# Reading a nanobody interface on TsaB

The surface this nanobody covers is a patchwork of helices, strands and loops, mixing greasy side chains with polar ones. It belongs to the TsaB subunit of N6-L-threonylcarbamoyladenine synthase from Candidatus Campylobacter infans. All structures and binding effects here are computed, not measured in a laboratory.

Target sequence: MLKKMKKIDLLVIALGAPLLVGVYENGSLIESKSFDEQASEALILALCDFNQKYHIQKIIYANTPGSFMGLKVAFVILKSYAIAKDCELFGVSGFALNAGGAIRANKNFCFVQENGKITLKKAEPTSFVLPQSLNDLSLSAQAEPVYCIEPV

Starting nanobody: QVQLQESGGGLVQAGGSLRLSCAVSGSSIIFDEMGWYRQAPGKQREFVASIFINGLPIYRDSVKGRFTISRDNAKNTVYLQMNSLKPEDTAVYYCNADTDYPGLGGRGYSYWGQGTQVTVSS

Computed backbone of the complex, before any changes:
């Protein structure tokens, strides 16, 4: 008989160090990986490893906010995988994954969300956490990066 | 080989203006962020201003309202218009171009120019 693989969803947080990848079965976290390397190679290797272990049904990634290149690289890798494996790709706000804390924008500043507006401030970034459950996340089918970047 | 070449420095009286330019050569890469740093004698290098590929600028508080950063992606060049100059703005100004991005790191690079002297006399 054919080898049966668990059906899972992935959550990818690539907005800062470390890179976090969570494996979810029926919306509950069952496995996670953390990579201190911030290279696109770490994300590709994680996808390859999980593809050997699991049947990936959908991928969720933090598509906002982040650097232009960081978001673009994450999107290209994940979208290419989703097309090749016929799985769905969704976006989620990075602020939903660090309790609304600051998110690193560059070496000097962070994105800060206040009253629904995103600004750049000197702040210490807040670490991201893989949630125990996906059920409370607000997912977007519009998985393209959202660049939070208009000067006011 | 990527090189950053600053120009536009010089001596100016307090209240005057200068425009710095920094041209990138040796690459067609359009950097995610370009900017200016400065260093006065005996002090650490400090951030002055930066601008993202989309035109979003960031300024050090002490220069906000007096300095304007802009970039021309077609010419791969960043500019710093410095108005209302003060003696405390005296420093060597360094251009910076950065491909190192949060989250996915990798083959990110940070490039620096040789610096251009700005001297503001009282």
């Amino acid at each position: 008989m054919l080898k049966k693989m668990k059906k899972i969803d992935l959550l990818v947080i690539a907005l800062g160090a470390p890179l976090l990848v969570g494996v979810y079965e029926n919306g509950s976290l069952i496995e996670s990986k953390s990579f201190d390397e911030q290279a696109s190679e770490a994300l590709i290797l994680a996808l390859c490893d999980f593809n050997q272990k699991y049947h990936i049904q959908k991928i969720i990634y933090a598509n906002t906010p982040g650097s232009f290149m960081g978001l673009k690289v994450a999107f290209v890798i994940l979208k290419s995988y989703a097309i090749a494996k016929d799985c769905e790709l969704f976006g989620v706000s990075g602020f939903a994954l660090n309790a609304g804390g600051a998110i690193r924008a560059n070496k000097n500043f962070c994105f800060v969300q206040e009253n629904g507006k995103i600004t750049l401030k000197k702040a210490e970034p807040t670490s991201f956490v893989l949630p125990q459950s996906l059920n409370d996340l607000s997912l977007s089918a519009q998985a393209e990066p959202v660049y939070c970047i208009e000067p006011v | 080989q990527v090189q950053l070449q600053e120009s536009g420095g010089g001596l100016v009286q307090a209240g005057g203006s200068l425009r710095l330019s920094c041209a990138v050569s040796g690459s067609s890469i359009i950097f995610d962020e370009m900017g200016w740093y400065r260093q006065a004698p005996g002090k650490q290098r400090e951030f002055v201003a930066s601008i993202f590929i989309n035109g979003l600028p960031i300024y050090r508080d002490s220069v906000k309202g007096r300095f304007t950063i802009s970039r021309d992606n077609a010419k791969n060049t960043v500019y710093l218009q410095m108005n209302s100059l003060k003696p405390e703005d005296t420093a060597v100004y360094y251009c910076n171009a950065d491909t190192d991005y949060p989250g996915l790191g990798g083959r990110g690079y940070s490039y620096w120019g040789q610096g251009t002297q700005v001297t503001v006399s009282s």

Numbering runs sequentially along each chain, without an antibody scheme. Each candidate makes one edit to the incumbent, the best binder so far.

## 1. P102E

The binder's Pro102, in CDR3, only grazes target Gln38. May I ask whether P102E loosens the hold?

Prediction: No, the hold is about the same, and the incumbent stays.

Glutamate rests against Gln38 and hydrogen-bonds to the backbone of target Ala39. However, the pose shifts and binder Pro57 leaves target Pro151, so gains and losses may cancel.

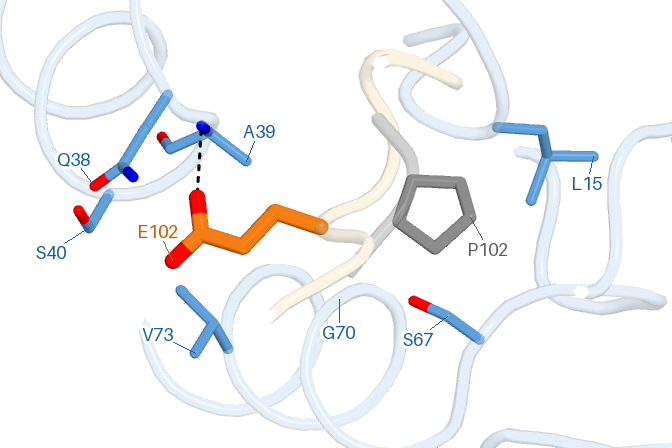
Close-up of P102E, old side chain gray and new one orange, with target residues including Gln38, Ala39 and Ser40 in blue. Dashes in these pictures mark polar contacts in a single prediction; a bond that most other predictions lack is treated as absent in the text.

## 2. G106H

The binder's Gly106, also in CDR3, likewise brushes target Gln38. If we make G106H, do we lose affinity?

Prediction: No, affinity is roughly kept, and the incumbent stands.

Histidine hydrogen-bonds to target Ser40, and binder Leu104 gains contact with target Gly70, while Pro57 again leaves Pro151. An added hydrogen bond need not pay, perhaps because it replaces bonds to water.

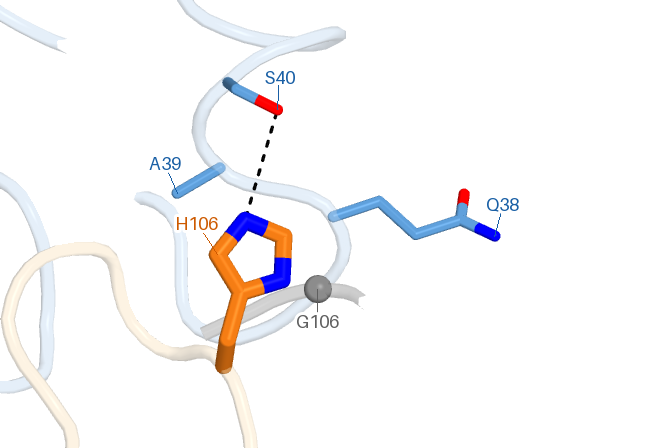
G106H beside target Gln38, Ala39 and Ser40.

## 3. P102T

Return to binder Pro102 and its faint contact with target Gln38. Would P102T likely compromise the hold?

Prediction: Unlikely; the hold probably tightens, and P102T is carried forward.

Threonine nestles against target Gly16. Binder Asp32 gains a hydrogen bond to the backbone of target Met69, and the Leu104 gain and Pro57 loss recur. A compact side chain may seat this loop better than either rigid proline or long glutamate.

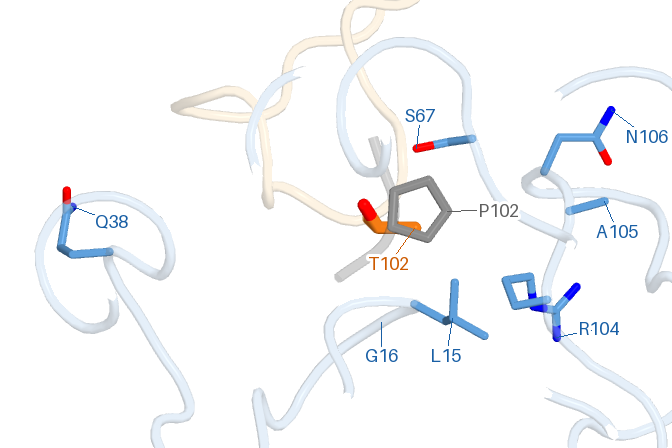
P102T among target residues including Leu15, Gly16 and Gln38.

## 4. N96H

Binder Asn96, at the base of CDR3, hydrogen-bonds to target Lys107. Does N96H affect binding?

Prediction: It seems to: binding weakens sharply, and Asn96 stays.

No reliable pose emerges. Histidine can accept hydrogen bonds too, but its larger ring may not fit beside the lysine.

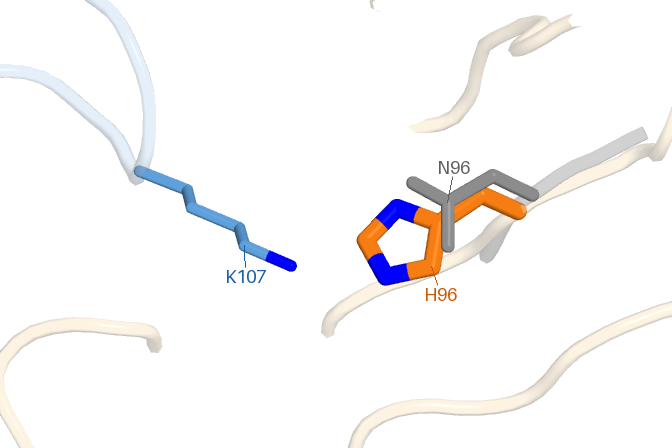
N96H with target Lys107.

## 5. F52Y

Binder Phe52, in CDR2, lightly touches target Ala105 and Asn106. True or false: F52Y would cost some binding?

Prediction: True, much binding is lost, and the edit is dropped.

The model cannot place this binder confidently. Tyrosine adds only a hydroxyl, which may lack room or a polar partner; the light original contacts do not explain so large a loss.

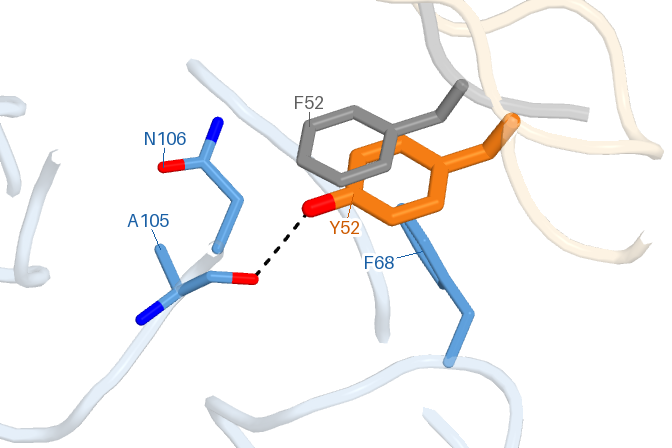
F52Y near target Phe68, Ala105 and Asn106.

## 6. F52L

Leucine offers a smaller, nonaromatic replacement for binder Phe52 beside target Ala105 and Asn106. Does F52L undermine what the incumbent does well?

Prediction: Yes, it undermines binding severely, so Phe52 remains.

Again the pose is uncertain. With both tyrosine and leucine faring badly, phenylalanine's exact shape may matter, possibly by supporting the binder's own loops.

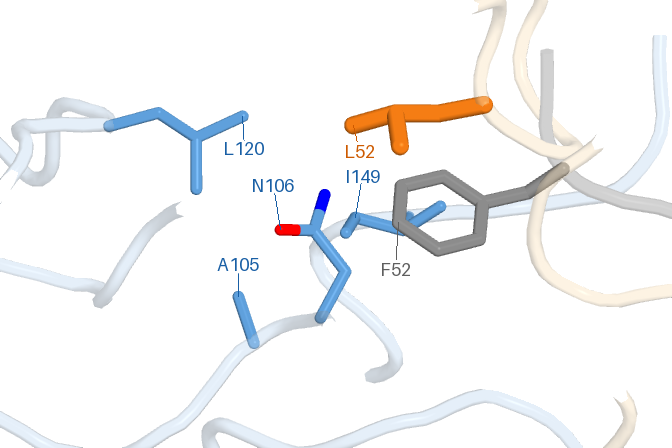
F52L near target Ala105, Asn106, Leu120 and Ile149.

## 7. S110L

Binder Ser110, late in CDR3, just reaches target Lys107. Might I ask whether S110L reduces the hold?

Prediction: Yes, the hold is greatly reduced, and serine is kept.

There is no trustworthy pose to inspect. A bulky, greasy leucine could crowd the polar groups around the lysine or disturb the loop.

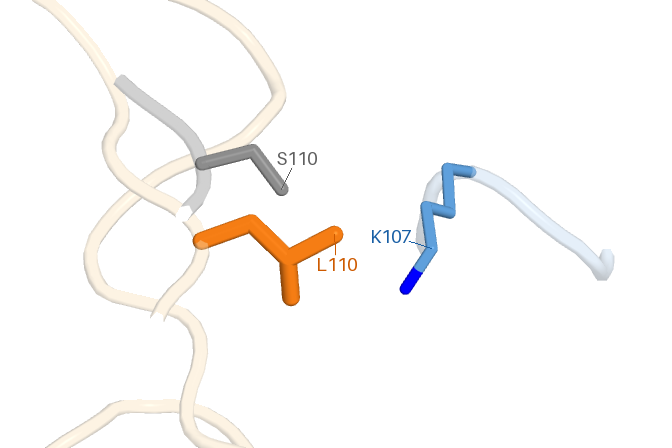
S110L with target Lys107.

## 8. D32E

Binder Asp32, in CDR1, hydrogen-bonds to the backbone of target Met69. If we make D32E, does affinity fall?

Prediction: No, we gain affinity, and this candidate becomes the incumbent.

Glutamate hydrogen-bonds to the backbones of both Phe68 and Met69 on the target, and lies against Ser67 and Phe68. A helix begins here, and helix starts expose backbone NH groups that suit a carboxylate. The extra methylene probably brings them within better reach.

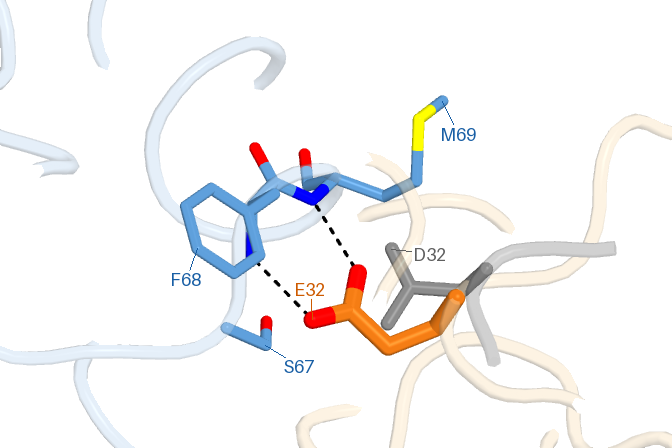
D32E with target Ser67, Phe68 and Met69.

## 9. E32I

Binder Glu32 now engages target Ser67, Phe68 and Met69, a partly greasy stretch. Is E32I likely to compromise the hold?

Prediction: Yes, probably severely, so Glu32 stays.

Isoleucine finds no lasting contact, and the pose shifts. Binder Asp100 loses target Ser67 and Met69, while binder Tyr37 loses its hydrogen bond to target Lys107. A hydrocarbon side chain cannot replace the bonds to the backbone, which may anchor the wider interface.

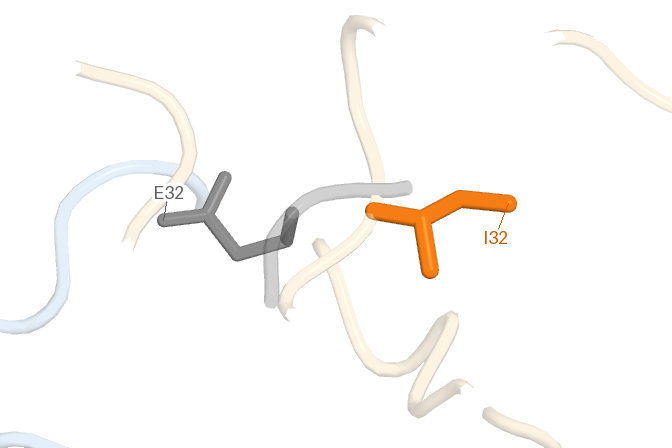
E32I, with the earlier binder laid onto the new pose and no target residue near enough to draw.

## 10. E32L

Leucine branches farther from the backbone than isoleucine. In place of binder Glu32, against target Ser67, Phe68 and Met69, does it affect binding?

Prediction: It seems to: binding weakens, though less drastically, and the incumbent stands.

Leucine also makes no stable contact, and binder Tyr37 and Tyr101 lose interactions with target Lys107. Binder Asp100 picks up a hydrogen bond to the Met69 backbone, which may soften the loss. Both edits suggest that this site needs a hydrogen-bond acceptor.

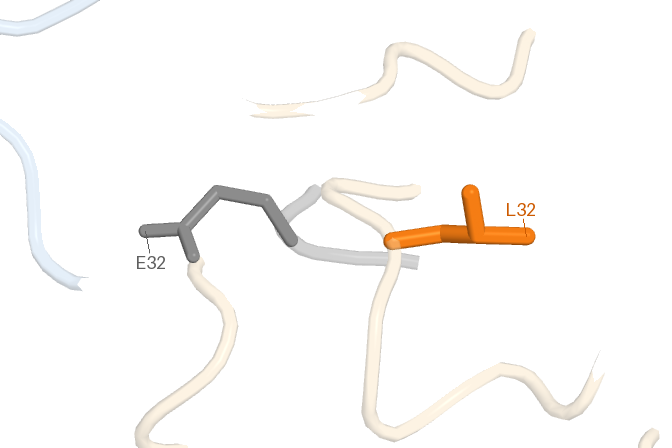
E32L, with the earlier binder overlaid on the new pose and no target residue within drawing range.

## 11. I53K

Binder Ile53, in CDR2, leans on target Phe68. True or false: I53K would give up some binding?

Prediction: True, a great deal is lost, and Ile53 is retained.

No dependable pose is found. Lysine probably trades a snug hydrophobic contact for a flexible chain whose charge prefers water.

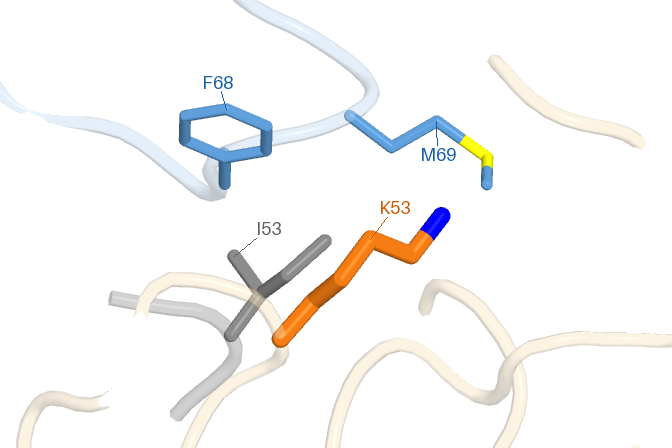
I53K beside target Phe68 and Met69.

## 12. E33D

Binder Glu33, in CDR1, touches and hydrogen-bonds to target Asn106. Does E33D undermine the incumbent's strengths?

Prediction: No, it builds on them, and E33D is carried forward.

Aspartate keeps both interactions. Binder Phe52 now presses on target Ala105 and binder Trp112 on target Lys107, although binder Leu56 leaves target Ile149. The shorter acid may let neighboring surfaces draw closer while preserving the hydrogen bond.

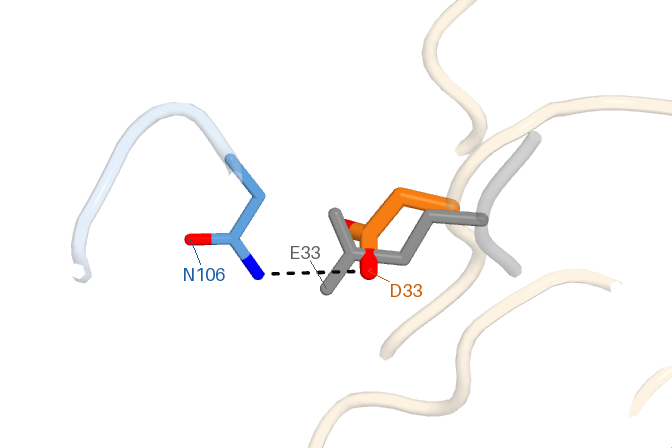
E33D with target Asn106.

## 13. F52M

Binder Phe52 now sits firmly against target Ala105 and Asn106. If you don't mind the question, does F52M loosen the hold?

Prediction: Yes, the hold is much reduced, and the edit is discarded.

Methionine only skims those residues, and binder Tyr37 and Trp112 both lose target Lys107. Together with the tyrosine and leucine results, this suggests that a plain, flat ring fits here in a way its chemical relatives do not.

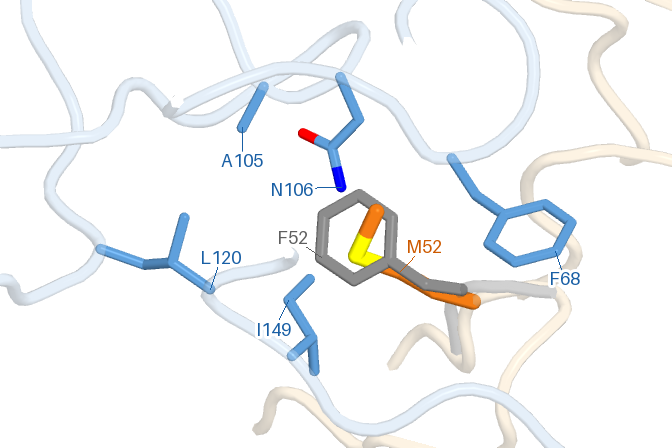
F52M near target residues including Phe68, Ala105 and Asn106.

## 14. I53Y

Tyrosine would put an aromatic ring where binder Ile53 meets target Phe68. If we make I53Y, do we lose affinity?

Prediction: Yes, affinity falls steeply, so Ile53 stays.

The model settles on no convincing pose. Although rings can stack, tyrosine may be too large here. Like lysine, it is longer and more polar than isoleucine.

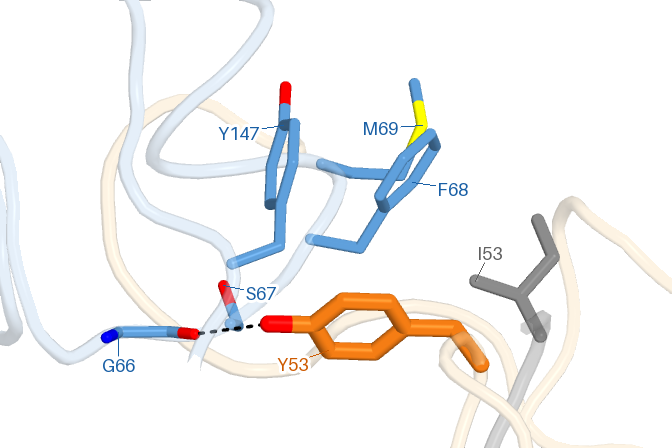
I53Y near target residues including Ser67, Phe68, Met69 and Tyr147.

## 15. I58N

Binder Ile58, in CDR2, rests on target Phe109 and Leu120. Would I58N be likely to compromise the hold?

Prediction: Yes, probably by a wide margin, and the incumbent is unchanged.

Asparagine keeps Phe109 but loses Leu120. The pose shifts, parting binder Leu104 from target Ala74 and binder Trp112 from target Lys107. A polar amide is presumably a poor partner for this greasy patch.

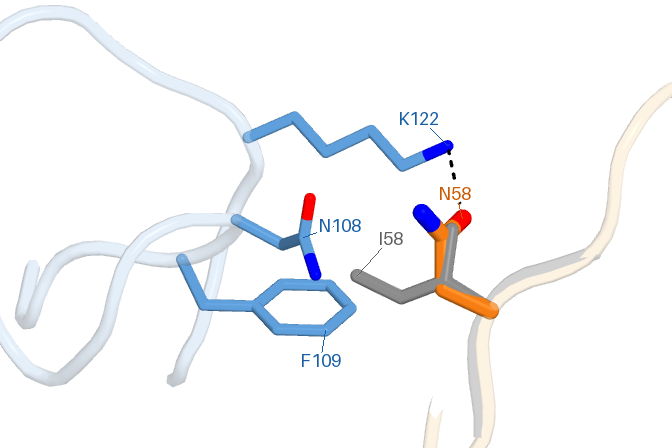
I58N, with the earlier binder laid onto the new pose, near target Asn108, Phe109 and Lys122.

## What this target wants

The best design is candidate 12, combining P102T, D32E and E33D. Its predicted binding is far better than the starting nanobody's, though the modelled interface is only moderately confident.

Final nanobody: QVQLQESGGGLVQAGGSLRLSCAVSGSSIIFEDMGWYRQAPGKQREFVASIFINGLPIYRDSVKGRFTISRDNAKNTVYLQMNSLKPEDTAVYYCNADTDYTGLGGRGYSYWGQGTQVTVSS

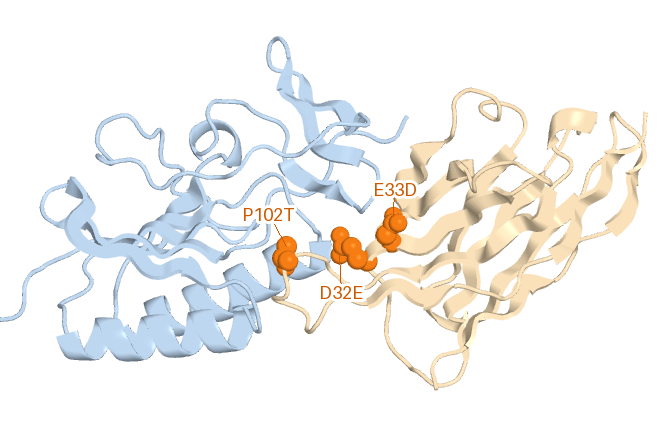
The whole final complex, target pale blue and binder pale orange, with side chains that differ from the start as orange spheres.

The predictions favor acids of matched length in the binder's CDR1: Glu32 to reach the backbone of target Phe68 and Met69, and the shorter Asp33 for target Asn106. In CDR2 they favor closely fitted hydrophobic side chains, with Phe52 on target Ala105 and Asn106, Ile53 on target Phe68, and Ile58 on target Phe109 and Leu120.

In CDR3 they favor compact Thr102 against the target's Leu15, Gly16 and Gly70, and small, polar Asn96 and Ser110 near target Lys107. That lysine also meets binder Tyr37 and Trp112 and forms a salt bridge with binder Asp98, while binder Leu104 lies against target helices. These last four binder positions are never edited, so their preferences are untested.

The predictions argue against hydrocarbon side chains at binder position 32, added bulk at 96 or 110, long or polar replacements at 53, a polar one at 58, and even close substitutes for Phe52.